The target is the beta subunit of a C-deglycosylation enzyme from Micrococcales.

Target sequence: MLETALREDALTAVPGGFELRLGLPWIRSMPLSSIAGLSVAVDGVGVEPGELSVMLGRRRVQPAALQAEPGWWFVQDRLVLEGQRKLSRGPHDVAVDLLLMVPYLQARPGSPLVLPFHLEARLGLDRVPVPSVSRDVA

Starting nanobody, numbered sequentially along the chain: QVQLVESGGGLVQPGGSLRLSCVDSRSISSNTFMNWYRQAPGKERELVAALTSRGSPFYADSVKGRFTISRDNAKNTVYLQMRDLKPEDTAVYYCNLAEANSFEGGPWGQGTQVTVSS

Predicted complex (target, then binder):
């Protein structure tokens, strides 16, 4: 799960920056509204909140707007993040912080389970896609 | 053992402001997520605000635009600045510091009471 969240083909260049495909680091599919925190750093430098977007099909939403989204993040699928930072060719150190609320589980009676993830990988830009059943979250 | 100590609560009129503090004797690290919860009488504890280990904030819809979470690493302190307080914000407020990729949760303090009343 943690090891599969940032696969070798996760990082691609797009006009104006990059896309990062993030797998769900949890064992159960989750509503998009369960995402309570999301941040990205590349080569130790954080992407500013106004420069990070979540791509849901053709829609671009801010991470803070995910609380209102009705869709799901299925365990086999990848969330598409877009950062407004041009990256050089070659490898990059990518870090993602993700906070998931699991309202149907409790850390202790009366307290919701909140899962803090820190995900890291060294990724090459525009590596050859690896065939898989994964789709982009929409 | 080490405990989180919340402070800054009190009685305030609607529309008022308070700043809550949470102090931990341990150094706050790049691997620490910082959370504020609240629990009103008869209700479950709810997540109010969070700050990821890289400093990205989250706010529950009920407090968005009114509350601001921040940290001061030199003082090992996490803050919750509350503005435009409403009677619905009346609760005991708790901070919780959790290490990334740890699902056990961290220690809890006794909390600090916030009462918003005319």
């Amino acid at each position: 799960m943690l090891e599969t969240a940032l696969r070798e083909d996760a990082l691609t260049a797009v006009p104006g920056g990059f896309e990062l495909r993030l797998g769900l680091p949890w064992i159960r599919s989750m509503p998009l509204s369960s995402i309570a925190g999301l941040s990205v750093a590349v080569d130790g430098v954080g992407v500013e909140p106004g420069e990070l977007s979540v791509m849901l099909g053709r829609r671009r939403v801010q991470p803070a707007a995910l609380q209102a989204e009705p869709g799901w993040w299925f365990v086999q699928d990848r969330l598409v993040l877009e950062g407004q930072r041009k990256l050089s060719r070659g490898p990059h150190d990518v870090a993602v912080d993700l906070l998931l609320m699991v309202p149907y589980l409790q850390a202790r009676p009366g307290s919701p389970l909140v899962l803090p993830f820190h995900l890291e990988a060294r990724l090459g830009l525009d590596r050859v896609p690896v065939p898989s059943v994964s789709r982009d979250v929409a | 053992q080490v405990q989180l100590v919340e402070s800054g609560g009190g009685l305030v009129q609607p529309g008022g402001s308070l700043r809550l503090s949470c102090v931990d004797s341990r150094s706050i690290s790049s691997n620490t997520f910082m959370n504020w919860y609240r629990q009103a009488p008869g209700k479950e504890r709810e997540l109010v605000a969070a700050l990821t280990s890289r400093g990205s904030p989250f706010y529950a819809d009920s407090v968005k635009g009114r509350f601001t979470i921040s940290r001061d690493n030199a003082k090992n302190t996490v803050y919750l600045q509350m503005r435009d307080l409403k009677p619905e914000d009346t609760a005991v407020y708790y901070c919780n510091l959790a290490e990334a990729n740890s699902f056990e949760g961290g220690p809890w303090g006794q909390g600090t009471q916030v009462t918003v009343s005319s």

All structures and binding effects described here are computed, not measured.

## Trial 1: Thr52Leu/Phe58Tyr

In the binder's CDR2, Thr52 hydrogen-bonds to target Ser39 and rests against Asp97, while Phe58 contacts target Ala36 and Gln67. The double mutant ranks higher than the start and becomes the incumbent. Leu52 trades the hydrogen bond for packing on target strand residues Gly37 and Leu38, and Tyr58 keeps only Ala36. The leucine's nonpolar contact may be what helps, but neither mutation is tested alone.

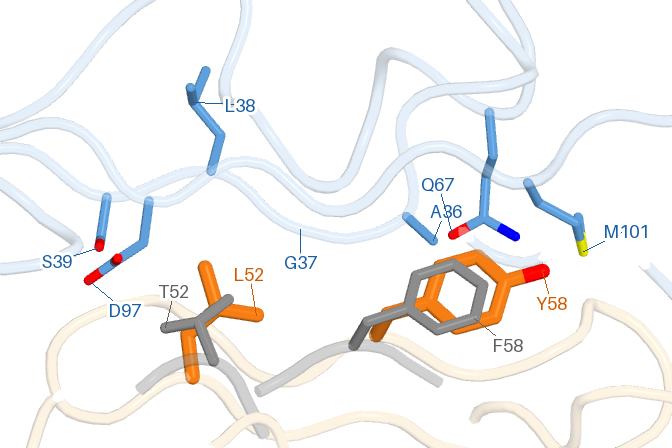
Thr52Leu/Phe58Tyr, with old side chains gray, new ones orange, and target residues including Ala36, Gly37, Leu38 and Asp97 blue. The close-ups each come from a single predicted structure, whose polar contacts are dashed; the text goes by what most predictions agree on, which may be fewer bonds.

## Trial 2: Arg54Leu

Arg54 of CDR2 only grazes target Ser39, Ala41, Gly46 and Val47. With leucine here, the design is expected to be a stronger binder, and the mutation is kept. Leu54 settles against target Val40, Ala41, Ala95, Val96, Asp97 and His118, and makes a backbone hydrogen bond to Asp97. This largely nonpolar patch probably suits leucine better than a long, charged side chain.

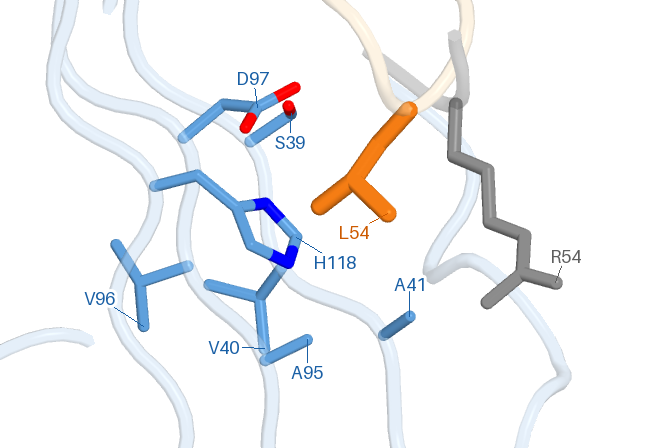
Arg54Leu near target Val40, Ala95, Val96 and His118, with the old binder laid onto the new pose.

## Trial 3: Ser102Asp

In CDR3, Ser102 scarcely reaches target Pro116. The mutation is computed to be roughly neutral, so the incumbent stays. Aspartate is just as peripheral, and its charge apparently finds no partner.

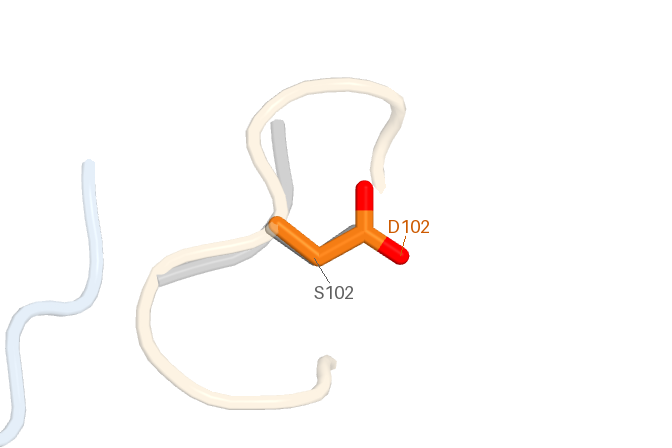
Ser102Asp, with no target residue close enough to draw.

## Trial 4: Leu52Phe/Ser53Asp/Glu99Ile

Binder Leu52 lies on target Gly37, Leu38 and Asp97, and its neighbor Ser53 hydrogen-bonds to target Asp97 and His118. CDR3's Glu99 brushes target Pro116. The variant ranks far lower and cannot be placed reliably on the target. Repulsion between the new aspartate and Asp97 is plausible, as is crowding by phenylalanine, but the mutations cannot be disentangled.

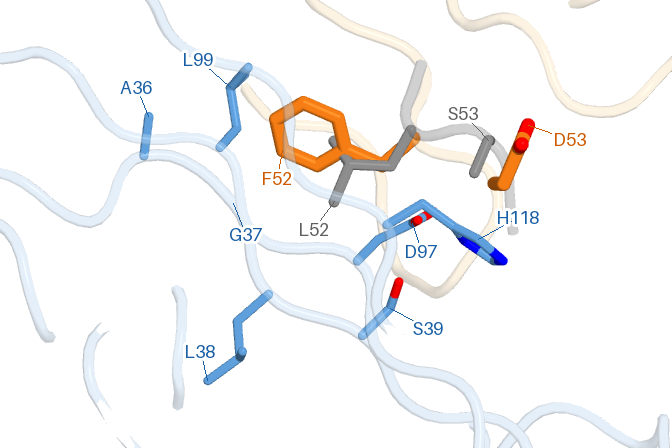
Leu52Phe and Ser53Asp laid onto the earlier pose, near target Gly37, Leu38, Asp97 and His118.

## Trial 5: Phe33Tyr/Phe103Tyr

Phe33 in CDR1 covers target Asp97, Leu99, Pro116 and Phe117; Phe103 in CDR3 meets target Trp26, Leu115 and Phe117. Adding a hydroxyl to both rings is computed to be unfavorable. Tyr33 retains only Pro116, and Tyr103 shifts to target Leu113. The polar tips may fit poorly on this hydrophobic surface, though either could be responsible.

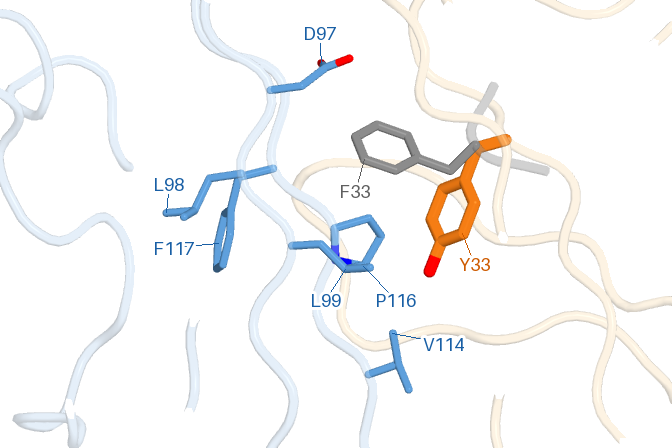
Phe33Tyr beside target Asp97, Leu99, Pro116 and Phe117.

## Trial 6: Leu54Ile

Binder Leu54 sits on the target's Val40 and Val96 patch and reaches His118. Its isomer is expected to make a much weaker binder. Ile54 picks up target Ser39 but loses Ala41 and His118, and binder Phe33 leaves target Phe117. Branching nearer the backbone may spoil the fit, although these modest shifts hardly explain so large a drop.

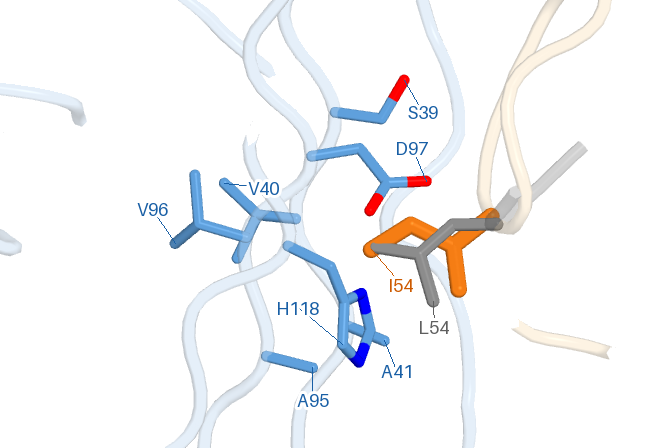
Leu54Ile among target Ser39, Val40, Ala41, Asp97 and His118.

## Trial 7: Ser56Thr/Tyr58Phe/Ala98Leu

In CDR2, Ser56 skims target Ser39 and Tyr58 contacts target Ala36. Ala98 of CDR3 barely reaches target Pro116. This combination ranks higher and takes over as the incumbent. Thr56 now packs against Ser39, the restored Phe58 spreads over target Ala36, Gly37, Leu38, Pro63 and Ala64, and Leu98 meets target Val114 and Pro116. Each site gains packing, a likely source of the benefit, but no single mutation can take the credit.

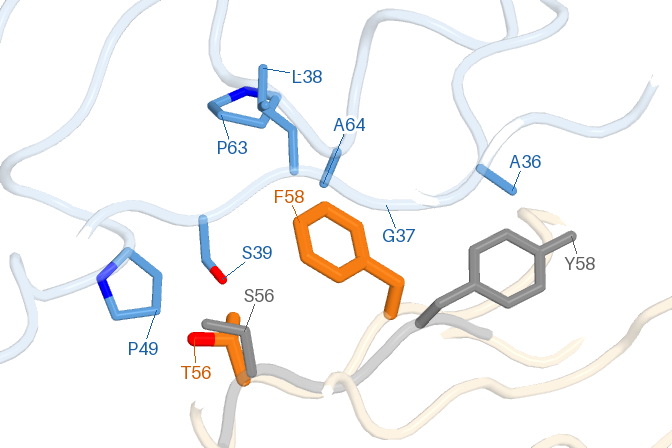
Tyr58Phe and Ser56Thr with target Ala36, Leu38, Ser39, Pro63 and Ala64.

## Trial 8: Leu52Ile/Ser53His/Phe58Ser

Binder Leu52 and Phe58 both cover the target strand at Gly37 and Leu38, while Ser53 hydrogen-bonds to target Asp97. Replacing all three is computed to be strongly unfavorable. No dependable bound structure emerges, so lost aromatic packing and crowding near Asp97 remain guesses.

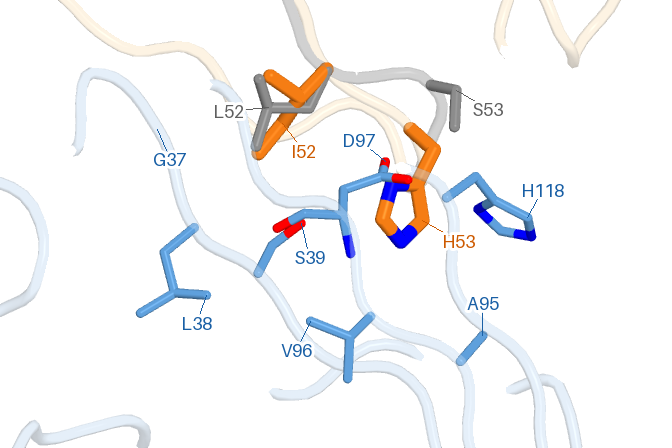
Ser53His and Leu52Ile laid onto the earlier pose, near target Gly37, Leu38 and Asp97.

## Trial 9: Leu54Ile

In the current incumbent, Leu54 still spans the patch between target Val40 and His118. Isoleucine ranks lower, though less severely than before. It keeps Ala41 on the target this time but again misses His118, suggesting that shape matters here as well as hydrophobicity.

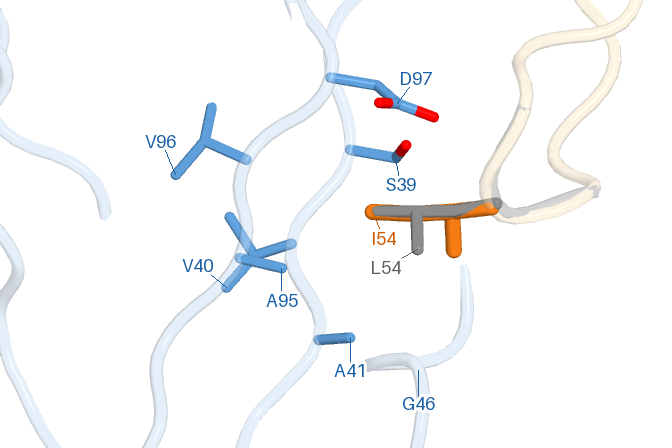
Leu54Ile beside target Val40, Ala41, Ala95 and Val96.

## Trial 10: Phe33Asp

The binder's Phe33 ring lies across target Asp97, Leu99, Pro116 and Phe117. A weaker binder is expected with aspartate. Asp33 makes no stable contact, and binder Leu52 also slips off target Gly37 and Leu38. A short carboxylate presumably cannot replace the ring's hydrophobic surface, especially near the acidic Asp97.

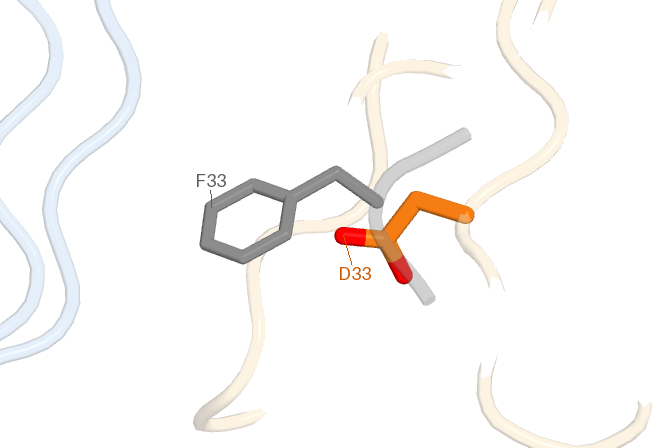
Phe33Asp, with the old binder laid onto the new pose and no target residue near enough to draw.

## Trial 11: Leu54Ile/Asn101Arg

Binder Leu54 occupies its nonpolar patch, while CDR3's Asn101 touches target Leu2 and hydrogen-bonds to the backbone of Pro116 and His118. The pair ranks far below the incumbent, and its binding mode is uncertain. Ile54 is already unfavorable alone; arginine may add to the cost by disturbing those hydrogen bonds.

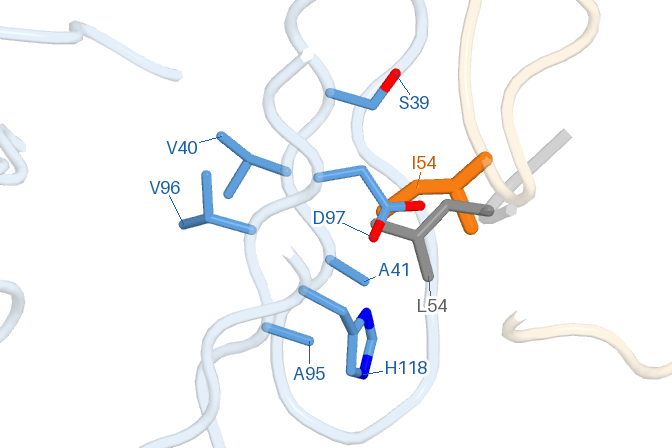
Leu54Ile with target Val40, Val96, Asp97 and His118.

## Trial 12: Ser53Arg/Phe58Thr/Asn101His

On the binder, Ser53 bonds to target Asp97, Phe58 covers the surface from target Ala36 across to Pro63, and Asn101 holds the target backbone at Pro116 and His118. The changes are computed to be highly unfavorable. His101 preserves the backbone bonds, but Arg53 loses the side-chain bond to Asp97 and Thr58 merely grazes target Leu38. These CDR2 losses look the likelier cause, though neither is isolated.

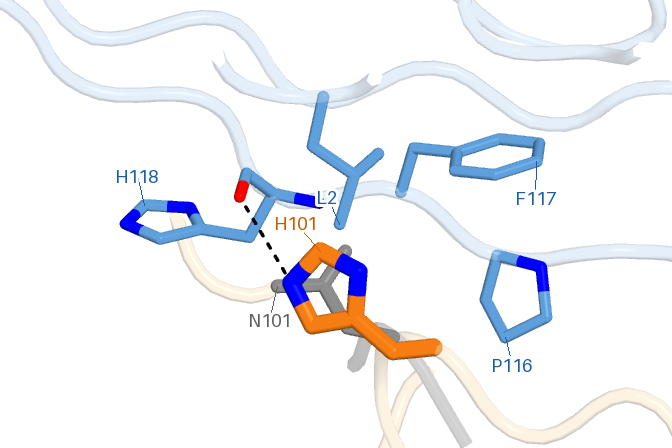
Asn101His beside target Leu2, Pro116, Phe117 and His118.

## Trial 13: Ala50Ile

Ala50 of CDR2 makes only glancing contact with target Leu99. The variant ranks about level with the incumbent and is not kept. Ile50 packs against target Ala36 and Leu99, but binder Leu52 loses Leu99 and framework Tyr37 loses target Pro112 and Val114. Gains and losses may simply cancel.

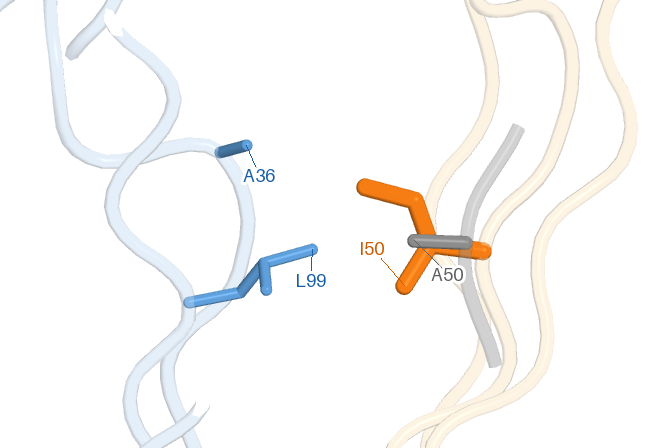
Ala50Ile near target Ala36 and Leu99.

## Trial 14: Asn35Pro

Asn35 in CDR1 lightly touches target Leu99 and Val114. Proline is computed to be unfavorable. It has no steady contact itself, and binder Phe58 loses target Leu38, Pro63 and Ala64. Proline restricts the backbone and removes an amide hydrogen, so it may distort the support for neighboring residues.

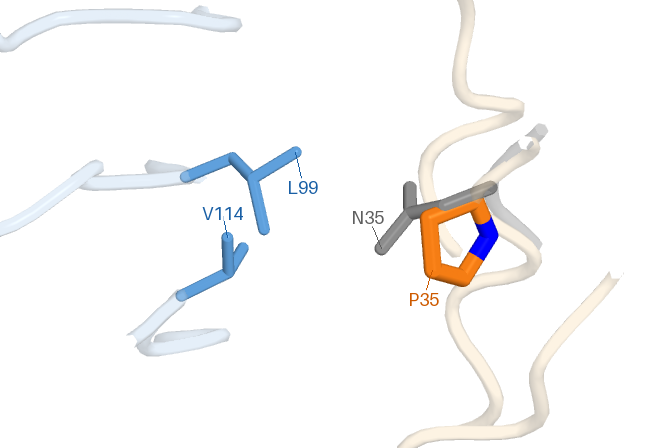
Asn35Pro near target Leu99 and Val114.

## Trial 15: Leu98Arg

Binder Leu98 rests on target Val114 and Pro116. With arginine, predicted binding is essentially unchanged, and the incumbent stands. Arg98 keeps Pro116 and hydrogen-bonds to the Val114 backbone, perhaps compensating for lost packing.

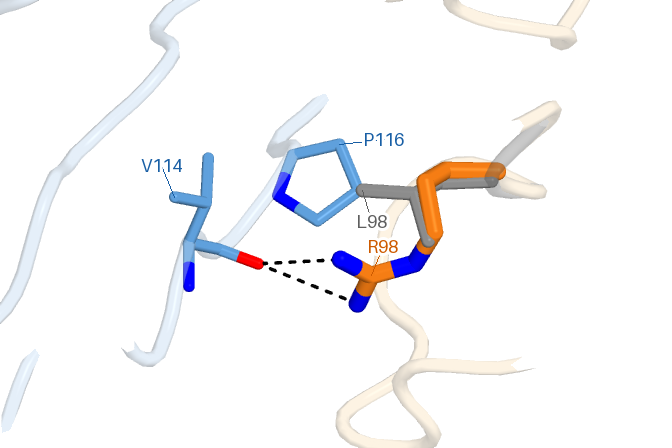
Leu98Arg against target Val114 and Pro116.

## Trial 16: Leu54Ile/Phe58Val/Phe103Ser

Binder Leu54 and Phe58 supply broad CDR2 packing around target Val40 and Ala36, respectively, and Phe103 lies along target Leu115, Pro116 and Phe117. This variant is expected to be a weaker binder. Ile54 again misses target His118, while Val58 and Ser103 only skim the surface. Losing the rings probably costs packing, but isoleucine alone could account for the result.

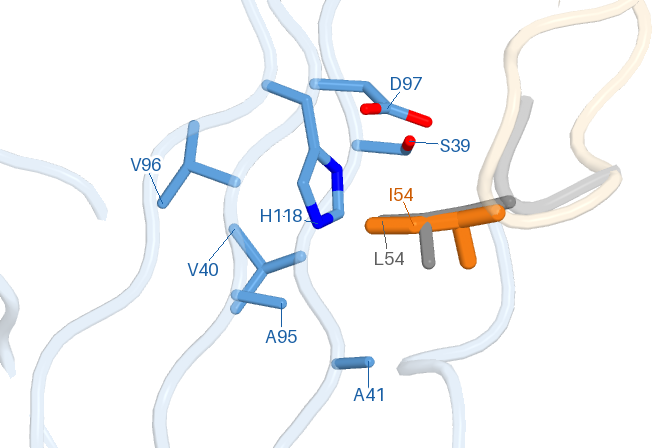
Leu54Ile among target Val40, Ala41, Asp97 and His118.

## What this target wants

The best design comes from trial 7 and ranks far higher than the start, with a confidently predicted interface. It carries Thr52Leu/Arg54Leu/Ser56Thr/Ala98Leu, position 58 having returned to phenylalanine.

Final sequence: QVQLVESGGGLVQPGGSLRLSCVDSRSISSNTFMNWYRQAPGKERELVAALLSLGTPFYADSVKGRFTISRDNAKNTVYLQMRDLKPEDTAVYYCNLLEANSFEGGPWGQGTQVTVSS

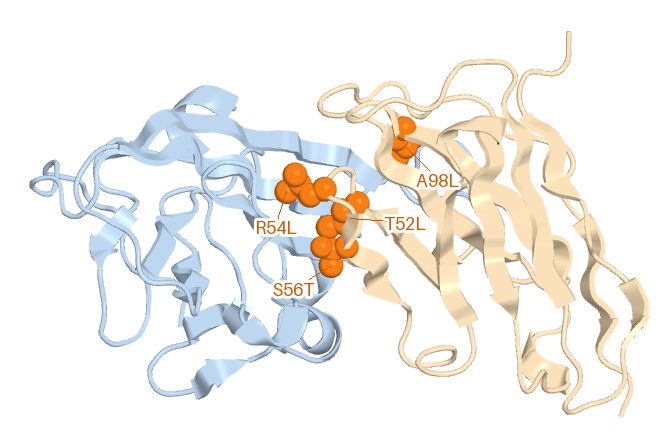
The final complex, with the target pale blue, the binder pale orange and side chains that differ from the start as orange spheres.

The predictions favor well-fitted nonpolar side chains across the target's strands. The clearest evidence is for leucine at binder position 54, where arginine and isoleucine both do worse, and for phenylalanine at 33. Leu52, Thr56, Phe58 and Phe103 extend the binder's packing, though their support comes only from combined mutations. Small polar residues, Ser53 and Asn101, provide hydrogen bonds to target Asp97 and the backbone around Pro116 and His118.

Binder position 98 accepts leucine or arginine, and the changes tried at 50 and 102 make little difference. The predictions disfavor aspartate at 33, proline at 35, and combinations that replace Ser53, shrink Phe58, or add hydroxyls to both Phe33 and Phe103.